Designing a minibinder against a staphylococcal DUF1433 protein

A leucine on one of the target's loops is the landmark of this site, an exposed hydrophobic side chain with polar neighbors on either side. The target is a DUF1433 domain-containing protein from Staphylococcus, possibly just one domain of it, and the binder has 93 residues. Every structure and outcome here comes from computation, and none has been checked by experiment.

Target sequence: MKHDEKQKESIIIYMKYNVKDYKEIKFEEHKENSLDGFVITGFINNDKTNTFSAHMWSEDDYQFEYLSTYSGYIAKNMPENPKSVSEIKKEQSNKEDKKKDD

Starting binder: MKITLEAKTKEEFIKGFKELKKAIKEVDAVKFDKENGKLEIESNGKKIIFSFKGVTDKELIENLLIYLLQKVKKGNKKARKTLEEAIKELKEQ

Predicted structure:
Amino acid sequence: MKHDEKQKESIIIYMKYNVKDYKEIKFEEHKENSLDGFVITGFINNDKTNTFSAHMWSEDDYQFEYLSTYSGYIAKNMPENPKSVSEIKKEQSNKEDKKKDD
Amino acid sequence: MKITLEAKTKEEFIKGFKELKKAIKEVDAVKFDKENGKLEIESNGKKIIFSFKGVTDKELIENLLIYLLQKVKKGNKKARKTLEEAIKELKEQ
């Protein structure tokens, strides 16, 4: 049984936070990884050359954290030290707490 | 410390990968010898040698390299470039 929707949400969070000029995403394939886990592929900004492959490994309990495989366009718009999904969620939780205090 | 893993089949490759996962945390250095089917990894003072000569499944090898790429220590541009070039070389066959 596969629960792709949670991981797609995490991929969107990752792209939105880390990729400059991110606008939208389209998911194409769910593939079993011949070695371990699974891969979700797709592209961003309505341009099929802006591709990515997101790997979900068993050691991460199949949770998407970090993108290692992507096109040159995404690479150009990615910071040198992108933040993992866990790091982003921690930062966003802290920001929400500060806004609530306003 | 030195760890040697050997695989002659796909099933042994997957078992070797599971042992490799137990041994590493971050990848400090890597050497990929495509012609001899050998991968040398340094991680936290450990040296891991994974020999898989005779394993011809390129996708299996590529996925191992992508896994290691994810484990490259932040700021280690040499190890990152080595793995990226190895993946590209594998796909060009």

That leucine is the target's Leu35, and the binder surrounds it with Phe13 and Phe17 from its first helix and Leu60 and Asn63 from its second. The second helix continues past the target's His55, Trp57, Glu59 and Asp60. Mutations are always in the binder, and each variant is compared with the template, the best design so far.

We begin with Leu64Trp and Lys74Asn. In the template, Leu64 grazes the target's Leu35, and Lys74, on a loop, brushes the target's Asn81, Pro82 and Glu87. Predicted binding with this pair holds. The tryptophan rests against Leu35 and the asparagine against Asn81, while the binder's Gln70 loses its hydrogen bond to the target's Asp60. Small gains and losses may cancel, and the template stays.

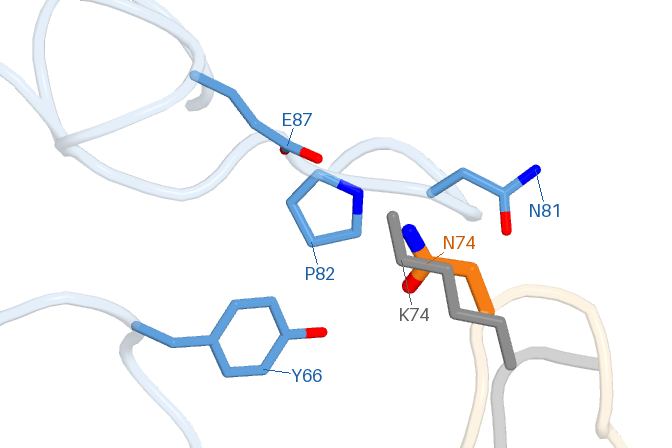
Lys74Asn near the target's Asn81, Pro82 and Glu87, with the old side chain gray, the new one orange and target residues blue. The close-ups each come from a single predicted structure, whose polar contacts are dashed; the text counts only contacts that most of the models share.

The next variant combines Phe17Trp and Arg80Asn. Phe17 lies against the target's Leu35 and Asp36, and Arg80, in the third helix, only skims the target's Tyr66. With these mutations, the modelled affinity stays about where it was. The larger ring keeps both contacts and reaches the target's Trp57, but Asn80 finds no lasting partner and the Gln70 bond to Asp60 goes again. Position 17 seems to have room for another aromatic, though neither mutation is kept.

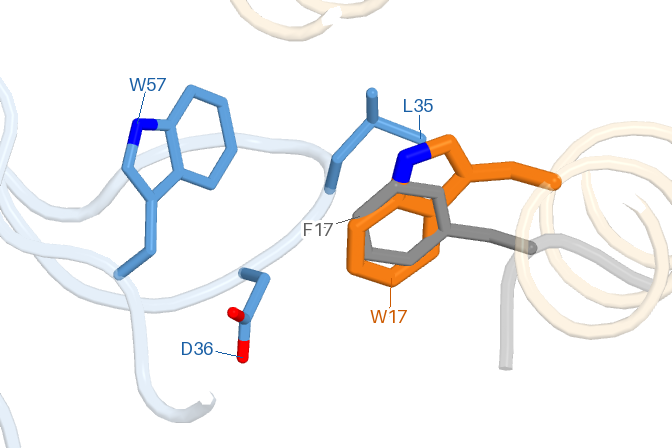
Phe17Trp beside the target's Leu35, Asp36 and Trp57.

Lys74Arg, on its own, replaces the lysine that brushes the target's Asn81, Pro82 and Glu87. Predicted affinity for this variant stays much the same. Arginine forms a salt bridge with Glu87, hydrogen bonds to the Pro82 backbone, and both touches and bonds to the target's Tyr66. The binder's Gln70 once more lets go of Asp60, which may offset the gain, and the template is unchanged.

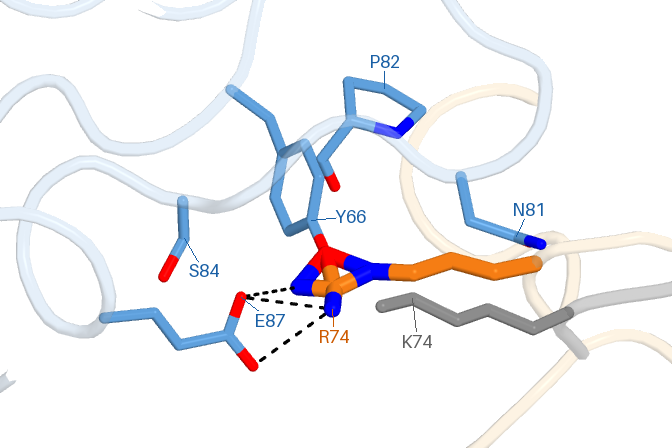
Lys74Arg with the target's Tyr66, Pro82 and Glu87.

Lys21Leu, Leu60Asp and Asn63Phe come together. Lys21 makes a salt bridge with the target's Asp36 and a hydrogen bond to its Ser58. Leu60 sits against the target's Ser34 and Leu35, and Asn63 bonds to the target's Asn33 and Ser34 while touching Leu35. Predicted binding worsens sharply, and the binder can no longer be placed reliably. Removing polar partners while putting a charge beside a leucine is plausibly costly, but we cannot divide the blame.

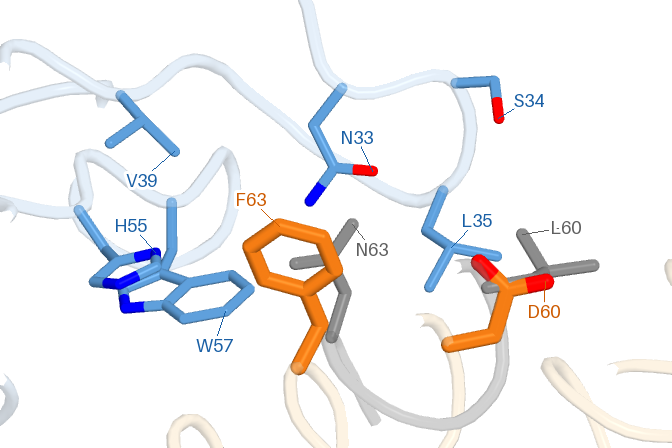
Asn63Phe and Leu60Asp near the target's Asn33, Ser34 and Leu35.

Another variant carries Phe17Ile, Lys21Leu and Asn63Arg. These replace the ring on the target's Leu35, the lysine paired with its Asp36, and the amide bonded to its Asn33 and Ser34. The computed affinity falls steeply, again leaving no trustworthy arrangement to inspect. Lys21Leu is common to both collapses, which makes it a suspect, although all three mutations disturb the hold on the same target loop.

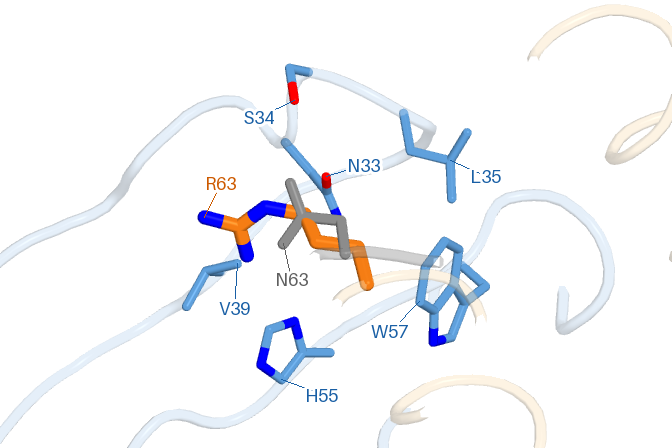
Asn63Arg near the target's Asn33, Ser34 and Leu35.

Gln70His changes a second-helix glutamine that hydrogen bonds to the target's Trp57 and Asp60. Predicted affinity for this variant goes up, and it becomes the template. Histidine keeps the Asp60 bond, lies against the target's Trp57 and Tyr66, and bonds to Tyr66 through both side chain and backbone. The binder's Ile66 also gains contact with the target's Thr69. A polar ring probably suits this spot because it can pack between aromatics and still satisfy an acid.

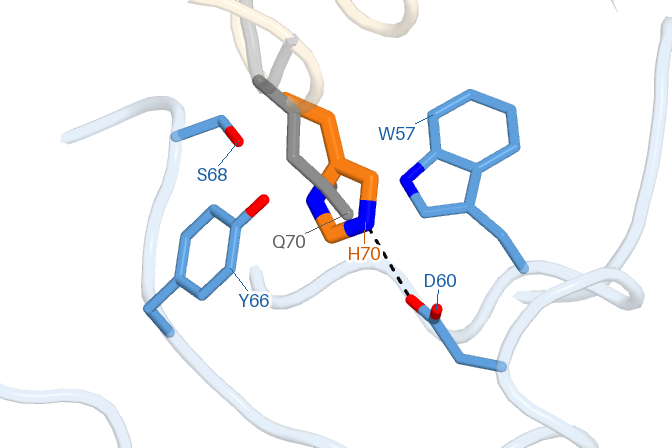
Gln70His among the target's Trp57, Asp60, Tyr66 and Ser68.

On this template come Leu69Ala and Lys74Arg. Leu69 leans on the target's Ser68, and Lys74 now has a salt bridge with the target's Glu87. Modelled binding improves, and both mutations are carried forward. Arg74 keeps the bridge and adds a bond to the target's Pro82 backbone. Ala69 hardly meets the target, yet the binder's Ile66 now reaches Trp57 and its His70 reaches Ser68. The smaller residue may let the helix settle closer. Since Lys74Arg was neutral on the earlier template, the gain could reflect the alanine, the new context, or both.

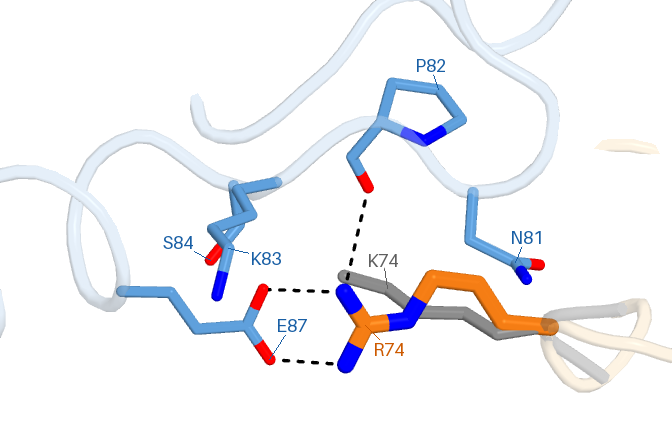
Lys74Arg beside the target's Pro82 and Glu87.

Ile66Asn and His70Arg alter the same face of that helix. Ile66 covers the target's His55, Trp57 and Thr69, while His70 engages its Trp57, Asp60, Tyr66 and Ser68. With this pair, the predicted affinity falls a long way. Asn66 still touches His55 and bonds to Ser68 and Thr69, and Arg70 keeps only Asp60, now as a salt bridge. Neither packs against Trp57, and new polar contacts apparently cannot replace the lost aromatic packing. The template stays.

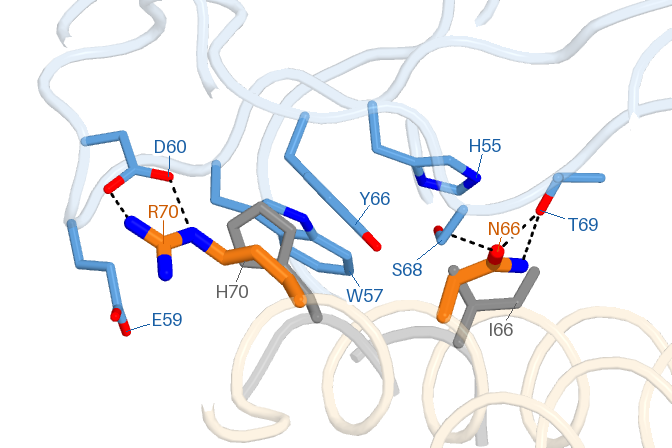
His70Arg and Ile66Asn facing the target's His55, Trp57, Asp60, Tyr66 and Ser68.

Next are Ile14Val and Ser51Thr. Ile14 just reaches the target's Ser34 and Leu35, and Ser51, on a strand, has no persistent contact with the target. Predicted affinity for this variant stays about the same. Valine still grazes Leu35 and threonine stays clear of the interface, as one might expect of conservative changes at the margins. Neither is adopted here.

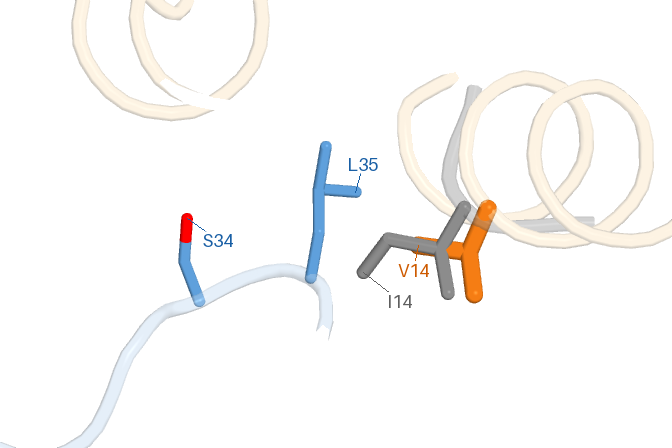
Ile14Val near the target's Ser34 and Leu35.

Ser51Thr is then made alone, at that same strand position away from the target. Computed binding holds, and so does the template. The added methyl group finds nothing on the target to touch.

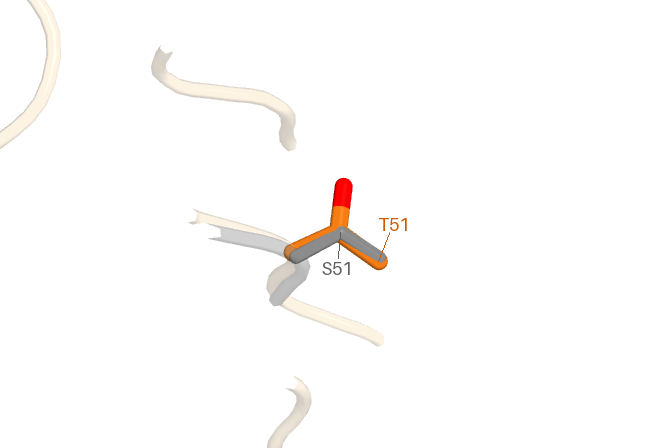
Ser51Thr, with no target residue near enough to draw.

The following variant has Asn63Phe, Leu64Ala and Glu89Lys. Asn63 bonds to the target's Asn33 and Ser34, Leu64 grazes its Leu35, and Glu89 has no regular partner there. With these mutations, the expected affinity falls. Phe63 spreads over the target's Asn33, Leu35, Val39 and His55 but gives up the hydrogen bonds, and the binder's Ile66 slips off Trp57 and Thr69. Ala64 still grazes Leu35, and Lys89 stays out of contact. The bulky ring may displace the helix, though this variant does not isolate it.

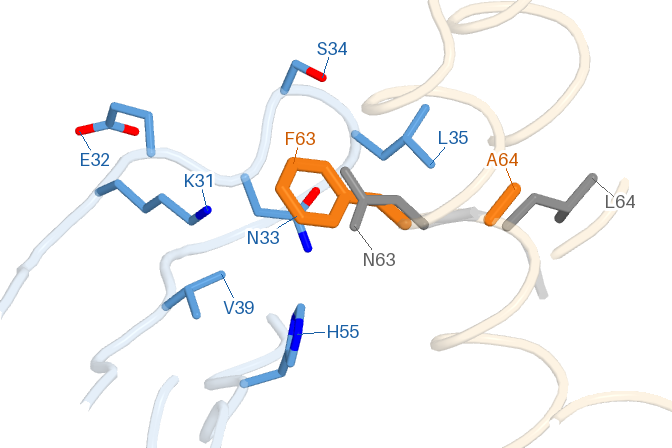
Asn63Phe and Leu64Ala near the target's Asn33, Leu35, Val39 and His55.

Ile14Val alone trims the residue lying at the edge of the target's Ser34 and Leu35. Predicted affinity stays essentially the same, leaving the template in place. Valine keeps a faint contact with Leu35, so the missing methyl group probably contributed little.

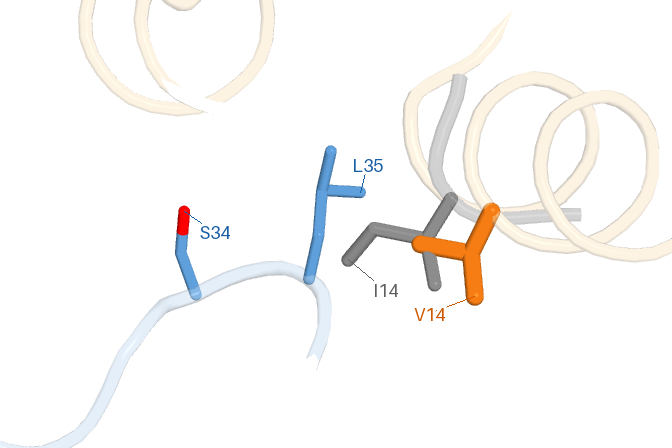
Ile14Val with the target's Ser34 and Leu35.

Glu59Gln and Ile66Glu follow. The binder's Glu59 only skims the target's Ser34, whereas Ile66 covers its His55, Trp57 and Thr69. Modelled binding with this pair worsens. Gln59 behaves much as the glutamate did. Glu66 touches His55 and bonds to Thr69 but leaves Trp57, and the binder's His70 loses its packing against Ser68. As with asparagine earlier, a polar side chain at 66 seems a poor exchange for a hydrophobic one.

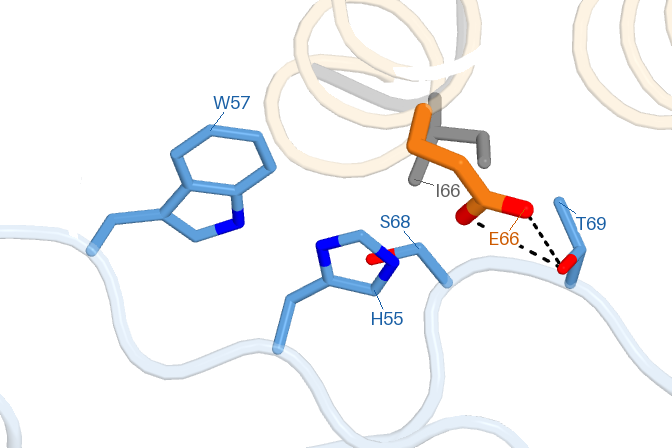
Ile66Glu beside the target's His55, Trp57 and Thr69.

Now Ile14Val and Ser51Thr are joined by Lys34Leu. Ile14 lightly touches the target's Ser34 and Leu35, while Ser51 and the binder's loop residue Lys34 make no sustained contact. With these mutations, the predicted affinity rises, and all three enter the template. Val14 grazes Leu35 and the other two remain off the interface, so the contacts offer no explanation. Because the same variant without Lys34Leu was neutral, the leucine appears to make the difference, perhaps through the binder's own fold and perhaps only in this combination.

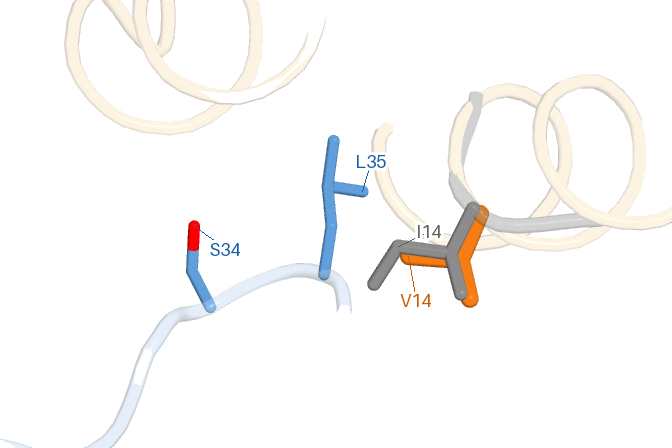
Ile14Val next to the target's Ser34 and Leu35.

Lys21Thr replaces the lysine that pairs with the target's Asp36 and bonds to its Ser58. Predicted affinity for this variant goes down sharply. Threonine has no stable contact with the target, and the binder shifts: Phe13 and Phe17 leave Leu35, while Val14, Leu64 and Tyr67 move onto it. This single mutation suggests that the long, charged lysine anchors the first helix, which also fits the collapse of both variants containing Lys21Leu.

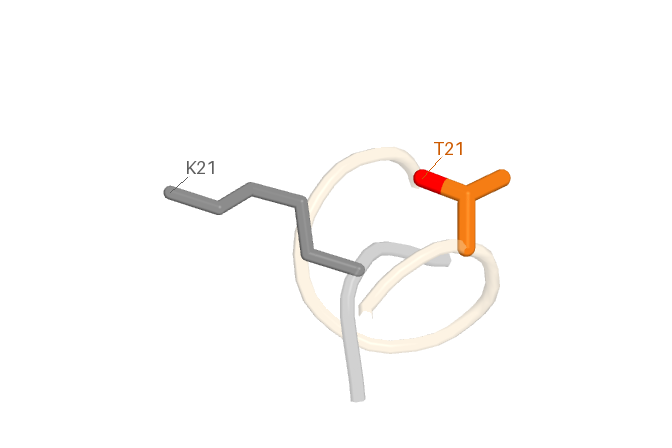
Lys21Thr, with the old binder laid onto the new pose and no target residue near enough to draw.

Glu59Arg, Tyr67Val and Arg80Gln are made together. The binder's Glu59 rests on the target's Ser34, Tyr67 lies against the target's Trp57 and Glu59 and bonds to the latter, and Arg80 bonds to the target's Ser68 backbone. Computed binding worsens greatly. Arg59 loses contact, Val67 keeps only Trp57, and Gln80 scarcely reaches Ser68. The binder's Phe13 also comes off Leu35. Losing tyrosine's ring and hydroxyl is a likely contributor, but any of the three could matter.

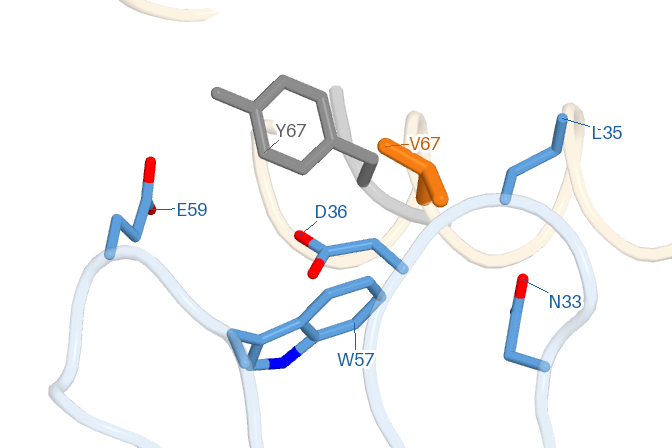
Tyr67Val near the target's Leu35, Trp57 and Glu59.

Phe17Arg, Lys21Tyr and Arg74Gln act on both ends of the interface. Phe17 lies on the target's Leu35 and Asp36, Lys21 holds its Asp36 and Ser58, and Arg74 holds its Glu87 and Pro82 backbone. With these mutations, the predicted affinity falls drastically, and no dependable model of the complex emerges. Giving up both salt bridges and putting a charge beside Leu35 could all contribute, with Lys21 again among the losses.

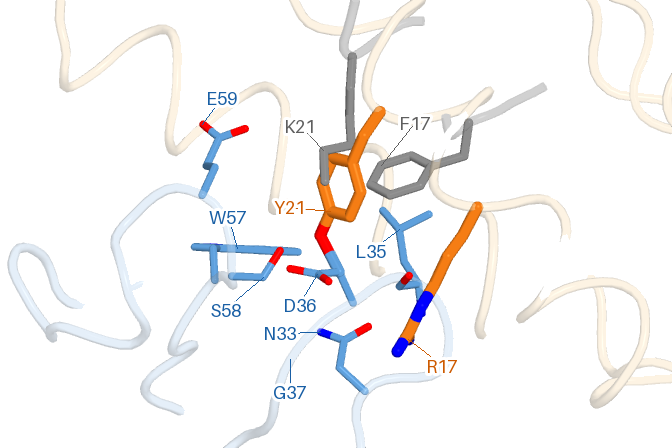
Lys21Tyr and Phe17Arg near the target's Leu35, Asp36 and Ser58.

The best design overall carries Ile14Val, Lys34Leu, Ser51Thr, Leu69Ala, Gln70His and Lys74Arg. It is predicted to bind far better than the starting design, with a confidently modelled interface.

Final binder: MKITLEAKTKEEFVKGFKELKKAIKEVDAVKFDLENGKLEIESNGKKIIFTFKGVTDKELIENLLIYLAHKVKRGNKKARKTLEEAIKELKEQ

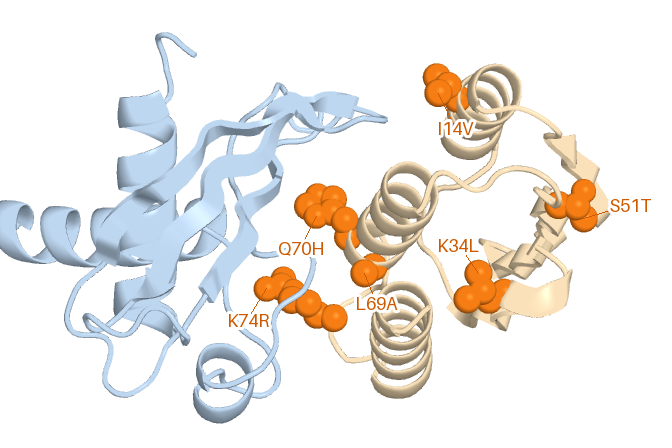
The final complex, with the target pale blue, the binder pale orange and the side chains that differ from the start as orange spheres.

The predictions favor a binder that wraps the target's Leu35 in hydrophobic side chains at positions 13, 17 and 60, with an aromatic at 17, and secures the same loop with polar ones. Lys21 is the clearest requirement, reaching the target's Asp36 and Ser58, and the small amide of Asn63 suits the target's Asn33 and Ser34. Around the target's Trp57, they favor a hydrophobic residue at 66, tyrosine at 67 and histidine at 70, whose ring combines packing with hydrogen bonds. A small residue at 69 and an arginine at 74, facing the target's Glu87 and Pro82, do well together.

They disfavor removing the long, positive side chain at 21. Less certainly, because these changes came in groups, they also disfavor bulk at 63, charge against Leu35, and trading packing on Trp57 for extra polar contacts.